# Minibinder variants against an ISAon1 family transposase N-terminal region protein

Target sequence: MPEQSPYISLLYYILPSFILDSFELVNVEDKPVDNPTPELLYPSVLHIYLDERDNRTKEQSQIFKPNGFTEATQVQDFPIRDRKTVLHIRRRRYIDSNGKSVIINNFNLSAQGTRYSDEFADFLKEILGYIPRDGEICGTTVDGKRVKTGKEL

Starting minibinder, 88 residues: SSWDEDLAKEFGELMSALREIKDNAKDPRLKRDVEDFMNFLNREYGEAARKYRGVKPIEAIRKLLQNPGRFRAFEDILLAFLREARNQ

A model of the two together, with the target as the first chain:
Amino acid sequence: MPEQSPYISLLYYILPSFILDSFELVNVEDKPVDNPTPELLYPSVLHIYLDERDNRTKEQSQIFKPNGFTEATQVQDFPIRDRKTVLHIRRRRYIDSNGKSVIINNFNLSAQGTRYSDEFADFLKEILGYIPRDGEICGTTVDGKRVKTGKEL
Amino acid sequence: SSWDEDLAKEFGELMSALREIKDNAKDPRLKRDVEDFMNFLNREYGEAARKYRGVKPIEAIRKLLQNPGRFRAFEDILLAFLREARNQ
């Protein structure tokens, strides 16, 4: 069993459920800011480390095989409680039936009702490069370097 | 009910984490702030349990923590404790 500190446990209650449904909280750090400017409300930045859960459906698990994690993507200035916060997000990679490396997007848009919260929309935009519309729930996308709706990373 | 038991379990885990922070905090002001926050949560638990019935237990706890005027205290406690842990 992984050892869990009390402050990681408390942060588990701060993070939005749409993040924790898809990502595991693996670490948190409070780092001082070098040369803070007058605009900075706090002298430190909260760094939150998130690893994507294995959210493959049963059918997908027969098609897509595990292939480790991406490099961490930093989501800057994520709006948690007026704190300056950076999310460090690793996505899971898979090998598809053609041997191509892909990322699978199995986000449950219906959990947000008929409208996305602003926080969820912002998060999706940072992770996907677009905000899903017209009921899109699943697809393959790549942040900036691959086919955004295709099967490749 | 099963929901009531699950909520009490989730609340108990939160309170246990806060108690551990209080017991290990080196700054007496942090200890006092955590104790005051725990007392607040105990006072508000019953109303939250009624208000958020039917919501997943962890979501009900998150909504309790988002109470206006009290969320900044929770955030301040977390960040103060993280600062103490970094300096160890």

The site on this transposase region centers on a helical stretch bearing P6, Y7, L10, Y12, Y13 and I14, flanked by strand residues such as D30 and a loop carrying I80, R81 and R83. Binder helix 1 lies against target P6, L10 and Y13, helix 3 meets Y12 through S17, and helix 4 runs from I14 and the arginine loop to Y7 and D30.

All structures and binding outcomes here come from computation, not experiment. Each design is built on and compared with the current lead, initially the starting minibinder.

## The target helix around L10 and I14

Design 1 is F71->M + F74->L, in summary a large predicted improvement. On binder helix 4, M71 keeps the phenylalanine's contact with target I14 but leaves R81, while L74 covers target L10 and I14 as F74 does. Binder E75 now reaches I14 too, although a few contacts elsewhere lapse. Slimmer hydrophobic side chains may fit this aliphatic patch better than rigid rings. Both substitutions carry forward into the current lead.

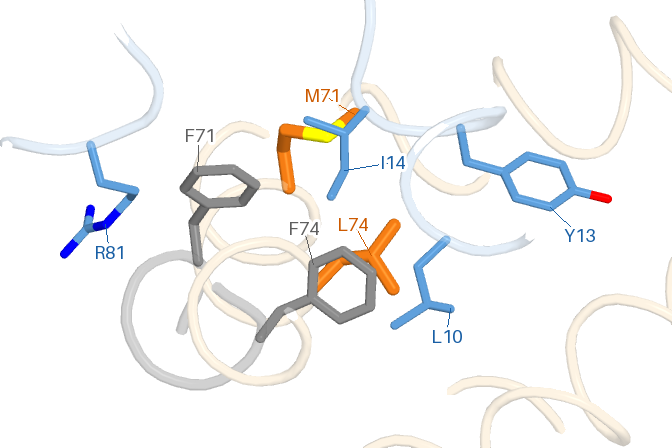
F71->M and F74->L beside target L10, Y13, I14 and R81, with old side chains gray, new ones orange and target residues blue. Only one of the repeated predictions is pictured each time, with dashes for its possible hydrogen bonds; some don't hold up in repeat predictions, and the text doesn't count them.

Design 2, A17->L + I61->M, seems unfavorable to predicted binding. On helix 1, A17 touches only target P6, whereas L17 extends to S9 and L10, and binder L18 and I21 lose their hold on L10. On helix 3, M61 merely grazes the target Y13 ring that I61 rests against. The added leucine may displace useful packing by its neighbors.

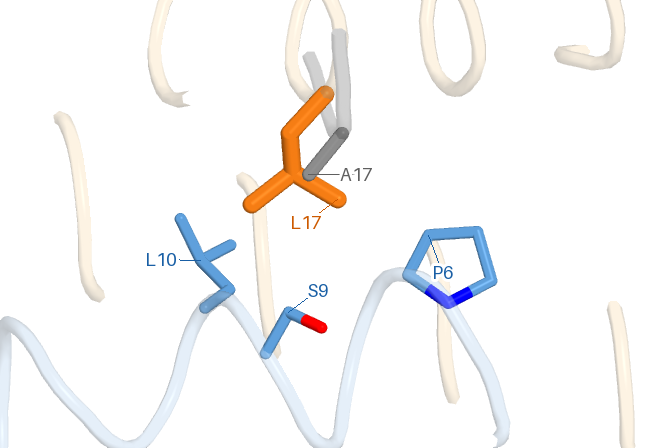
A17->L with target P6, S9 and L10.

Once A17->Y + E75->P is made in design 3, the binder is expected to grip far more loosely than the current lead. Beforehand, A17 meets target P6 and E75 lies against target I14, I80 and R81; afterward, the binder cannot be placed reliably. Proline lacks the amide hydrogen needed within a helix and may distort helix 4, while tyrosine may crowd helix 1.

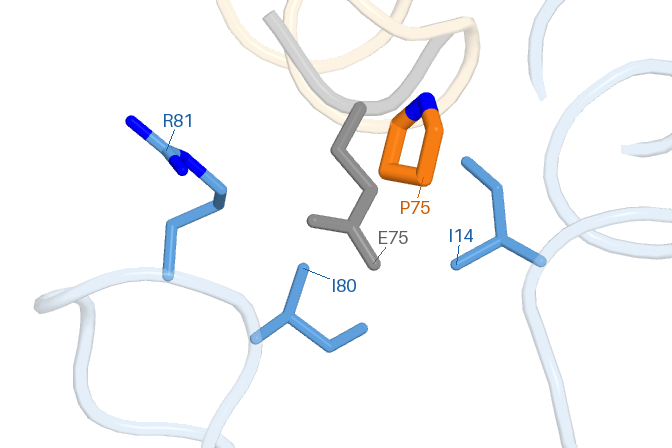
E75->P, overlaid on the current lead's pose, with target I14, I80 and R81.

## Helices 3 and 4, from the target backbone to Y7

If R62->I + L79->M goes ahead, as in design 4, the current lead is predicted to be much the better binder. Binder R62 hydrogen-bonds to the backbone of target Y12 and L15, and L79 contacts target L46 and R83. The variant has no dependable bound arrangement. An isoleucine side chain cannot donate hydrogen bonds, a plausible liability, although the methionine's share is unknown.

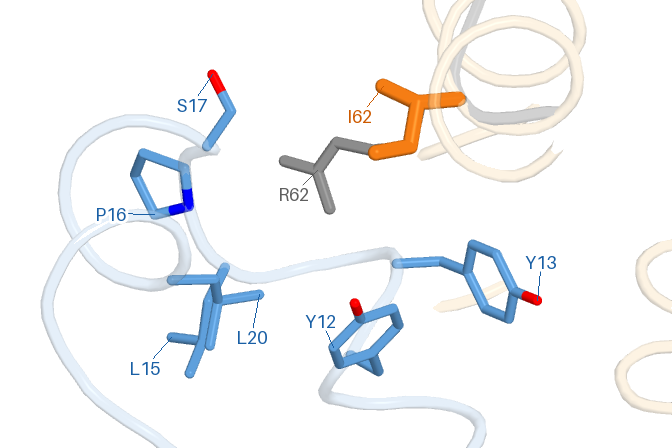
R62->I, superimposed on the current lead's pose, near target Y12, Y13, L15 and S17.

Carrying D76->Y + L78->E, design 5 binds far worse than the current lead in the prediction. Y76 gives up the aspartate's salt bridge to target R81 and finds no steady partner. L78 nestles against target Y7 and L11; E78 instead hydrogen-bonds to Y7 and pairs with R81, leaving L11. Binder M71 and E75 also lose target I14. The new polar bonds probably fail to repay the cost of placing a charge in a hydrophobic patch.

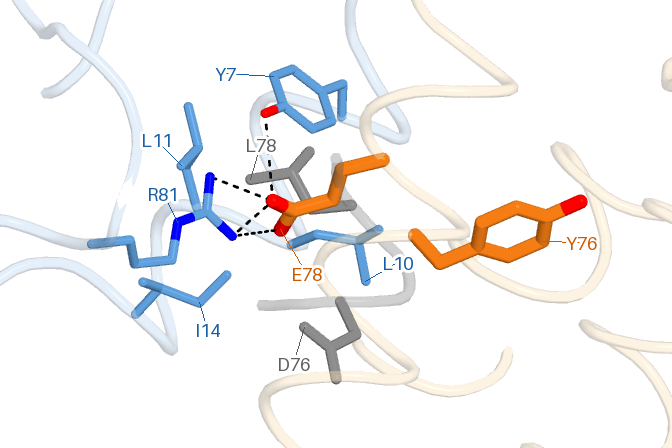
D76->Y and L78->E with target Y7, L10, L11, I14 and R81.

Design 6, R62->N + R72->Y, amounts to a predicted setback. N62 only brushes target Y13, without the arginine's bonds to the Y12 and L15 backbone. Y72 stays against target R81 and removes a close pairing of positive charges, yet the design still falls behind. Asparagine can donate hydrogen bonds but appears too short to deliver them here.

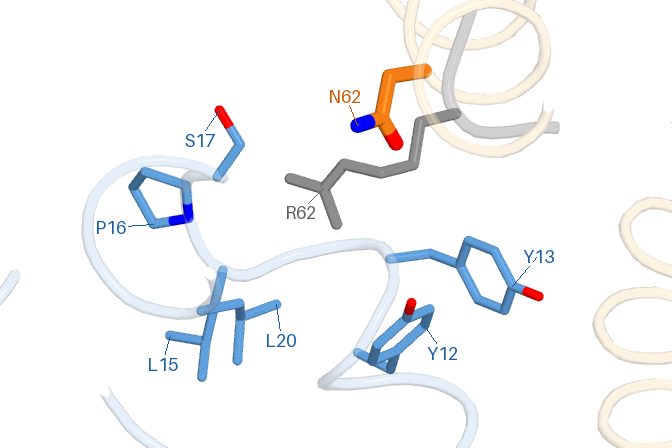
R62->N with target Y12, Y13, L15 and S17.

It seems that D76->G + L82->D, design 7, is strongly unfavorable to modelled binding. The substitutions remove the side chains that pair with target R81 and lean on target Y7, respectively, and no trustworthy pose emerges. Glycine may loosen helix 4, and aspartate is likely a poor replacement for leucine against an aromatic ring.

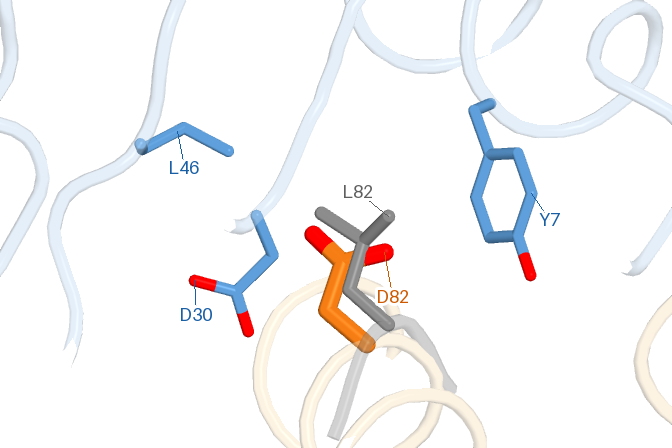
L82->D, laid onto the current lead's pose, with target Y7, D30 and L46.

## Helix 1 and the length of helix 4

With L14->V + A85->P in place, design 8 is expected to hold the target far more loosely than the current lead. V14 retains the leucine's contact with target Y13, but P85 loses the alanine's contact with target P2. Neighboring binder R86 drops its salt bridge to target D30, although binder R83 picks one up. Proline may disturb the end of helix 4, and the smaller valine could also contribute.

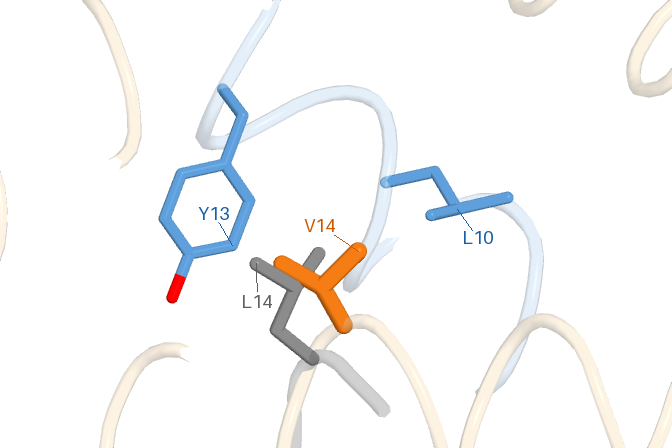
L14->V with target L10 and Y13.

If L79->Q + R86->Y is applied, giving design 9, the current lead remains by far the better predicted binder. Where L79 sits against target L46 and R83, Q79 only skims R83. Y86 trades the arginine's salt bridge with target D30 for contact with P32 and P43. Packing on these prolines apparently cannot replace what the two original residues supply.

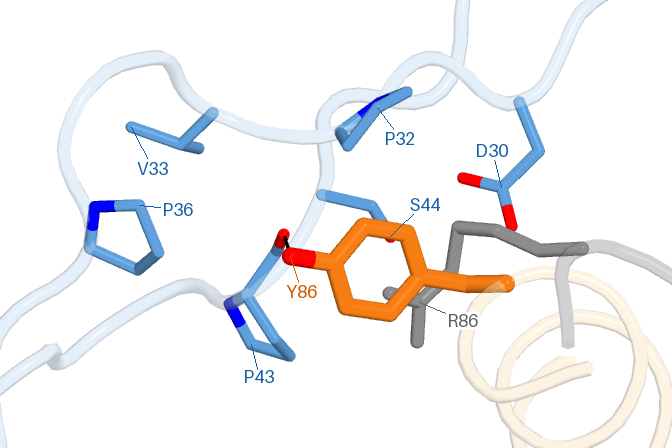
R86->Y with target D30, P32, P43 and S44.

Carrying A73->D + F81->G, design 10 is predicted to bind far better than the current lead. Binder position 73 has no steady target contact in either form. F81 presses its ring against target Y7, whereas G81 hydrogen-bonds to Y7 through its backbone. Binder I21 also gains Y7, and R62 and M71 gain target Y13. Removing the ring may let the helices settle closer, though the effects of the substitutions are not separated. This design becomes the current lead.

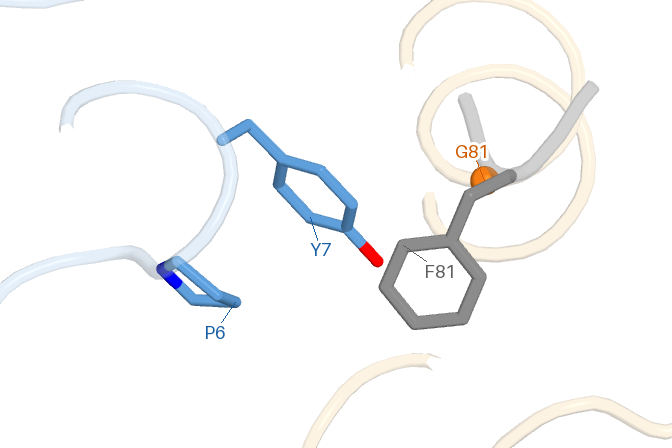
F81->G with target P6 and Y7.

The summary for design 11, I21->K + E75->P, is a large computed setback. In the current lead, I21 fits among target P6, Y7 and L10, and E75 spans target I14, I80 and R81. The variant's placement is too uncertain to assign contacts. A charge in that hydrophobic cluster and a proline within helix 4 are both plausible causes.

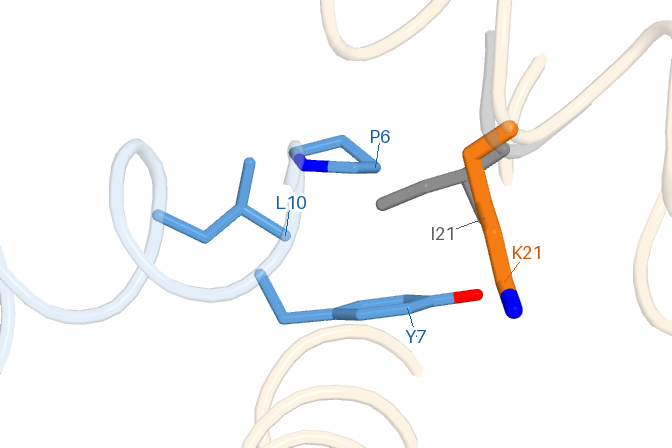
I21->K, overlaid on the current lead's pose, with target P6, Y7 and L10.

Placed in the current lead, E75->L + A85->L, design 12, seems inconsequential for predicted binding. L75 keeps target I14 but releases I80 and R81, and L85 touches target Y7 as the alanine does. Binder D76 loses its salt bridge, while R72 gains bonds to target Y42 and D82. These changes may offset one another, and neither substitution is kept.

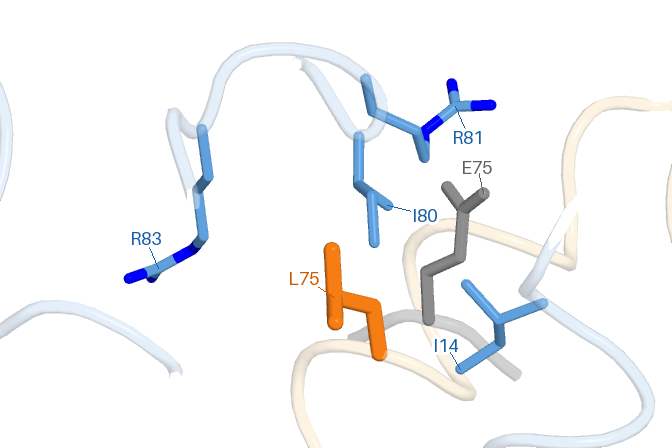
E75->L with target I14, I80, R81 and R83.

## Around target Y12, Y13 and S17

Once E10->D + I58->V is made, design 13 is expected to grip about as tightly as the current lead. Binder E10 both lies against and hydrogen-bonds to target Y13; D10 makes a backbone hydrogen bond with it instead. V58 covers target Y12 and Y13 just as isoleucine does. Shorter side chains of similar chemistry appear sufficient, and the current lead stays.

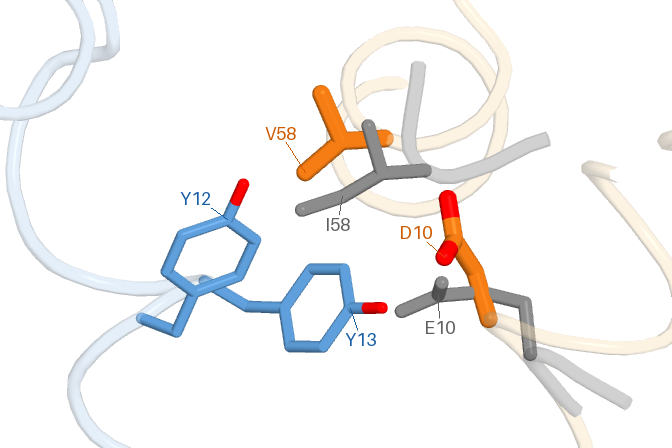
E10->D and I58->V with target Y12 and Y13.

If E20->Q + R62->K goes ahead in design 14, the current lead is matched in predicted binding and stays in place. Q20 keeps contact with target P6 and removes a negative charge near target E3, without evident net benefit. K62 reproduces the arginine's hydrogen bonds to target S17 and the Y12 backbone, and also reaches the L15 backbone. Alongside the isoleucine and asparagine variants, this suggests that position 62 needs a long, positively charged donor.

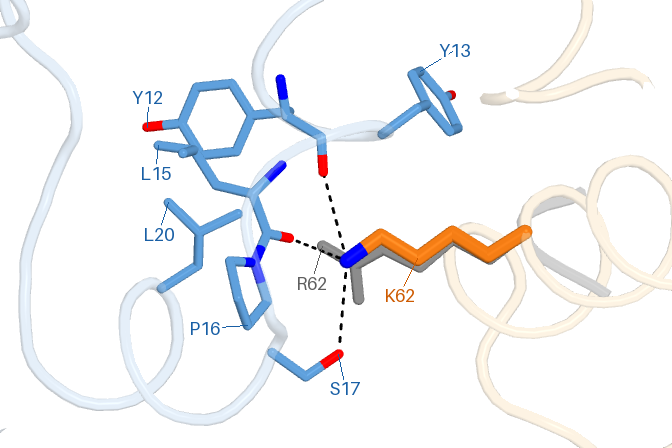
R62->K with target Y12, Y13, L15 and S17.

Carrying K26->S + I58->R, design 15 is modelled to bind like the current lead and is not adopted. Binder loop position 26 makes no lasting target contact either way. R58 lies on target Y12 and Y13 as I58 does, probably using its aliphatic stem, while binder E59 loses its hydrogen bond to target S17 at no apparent cost.

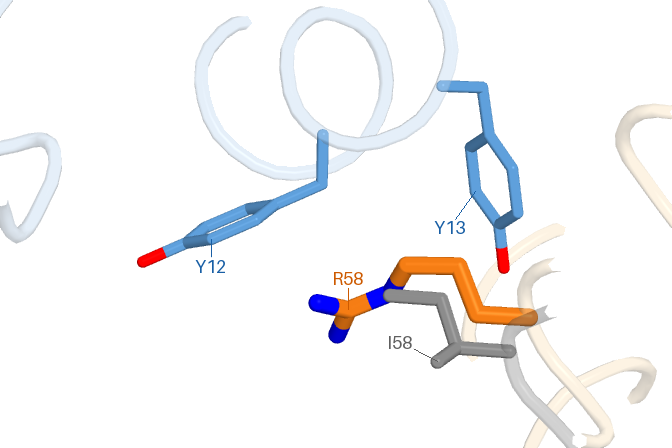
I58->R with target Y12 and Y13.

## The face formed by target P6, Y7 and L10

Design 16, L14->W + R83->I, comes out as a predicted setback. W14 adds target L10 to the leucine's contact with Y13, but binder M71 loses Y13. Replacing binder R83 removes a like charge near target R83, though the isoleucine scarcely reaches the target. The bulky indole may disrupt the shared packing around Y13.

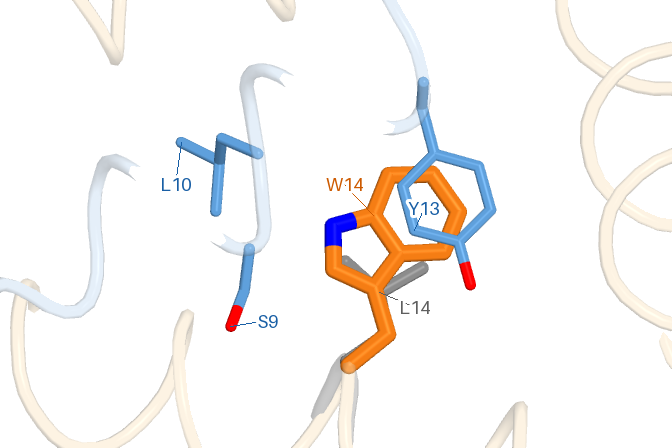
L14->W with target S9, L10 and Y13.

In design 17, A17->Y + G81->F appears highly unfavorable to computed binding. Y17 extends beyond the alanine's contact with target P6 to S9 and Y13. F81 replaces the backbone hydrogen bond to target Y7 with ring packing, and the contacts gained by binder I21, R62 and M71 in design 10 disappear. This fits the idea that bulk holds the helices away, although either substitution could be responsible.

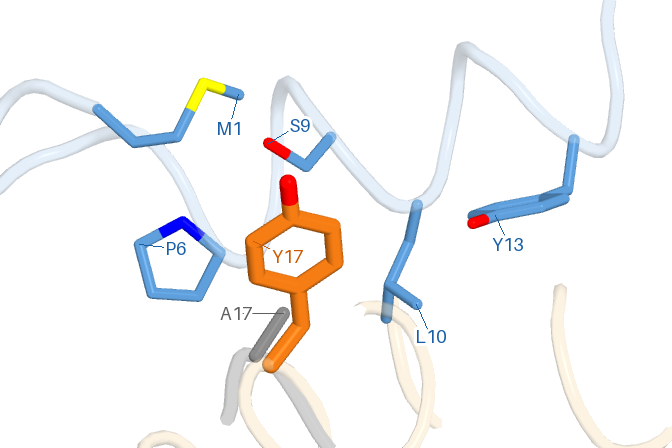
A17->Y with target P6, S9, L10 and Y13.

Once R72->W + L78->Y is made, design 18 is predicted to grip far more loosely than the current lead. W72 remains against target R81. L78 touches target Y7 and I14, and Y78 adds L10, L11 and a hydrogen bond to the Y7 backbone. Meanwhile, binder E59, E75 and L79 lose contacts with target S17, I80 and R81, respectively. The larger rings may shift the binder, but the contacts alone do not explain so large a drop.

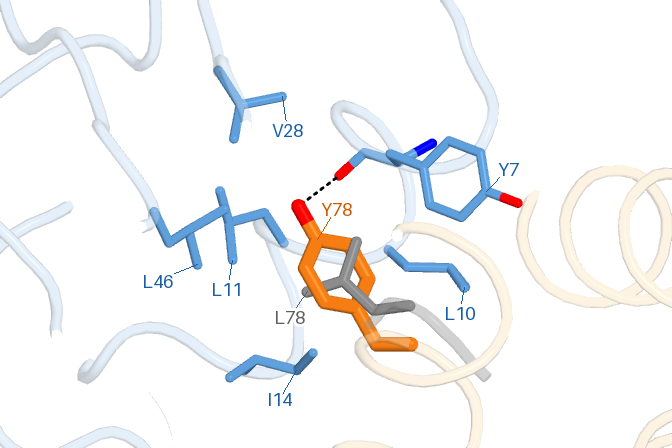
L78->Y with target Y7, L10, L11 and I14.

## The whole interface

The best design overall is design 10, which carries F71->M + A73->D + F74->L + F81->G relative to the start. It ranks far above the start in predicted binding, and its interface is modelled with confidence.

Final sequence: SSWDEDLAKEFGELMSALREIKDNAKDPRLKRDVEDFMNFLNREYGEAARKYRGVKPIEAIRKLLQNPGRMRDLEDILLAGLREARNQ

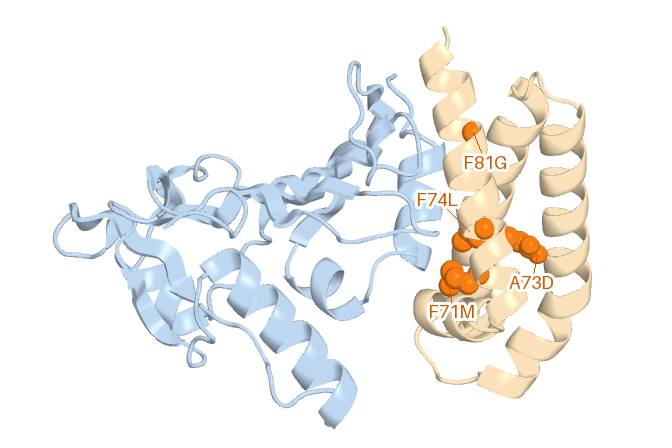
The final complex, with the target pale blue, the binder pale orange and side chains that differ from the start shown as orange spheres.

The predictions favor a close, moderately sized hydrophobic surface against target Y7, L10, Y13 and I14. Binder L14, L18, I21, I61, M71, L74, L78 and L82 supply it, with small residues at 17 and 81 near target P6 and Y7. Around that core, they favor arginine or lysine at 62 to reach the target backbone, leucine at 79 against the arginine loop, and arginine at 86 opposite target D30. Binder position 58 accepts isoleucine, valine or arginine, and 75 and 85 tolerate leucine. Because the substitutions come in pairs, these individual preferences remain inferences.

The predictions disfavor proline in helix 4, charges at binder positions 21, 78 and 82, and short side chains at 62. They also disfavor aromatic bulk at 14, 17, 78 and 81, even where the larger residue touches more of the target.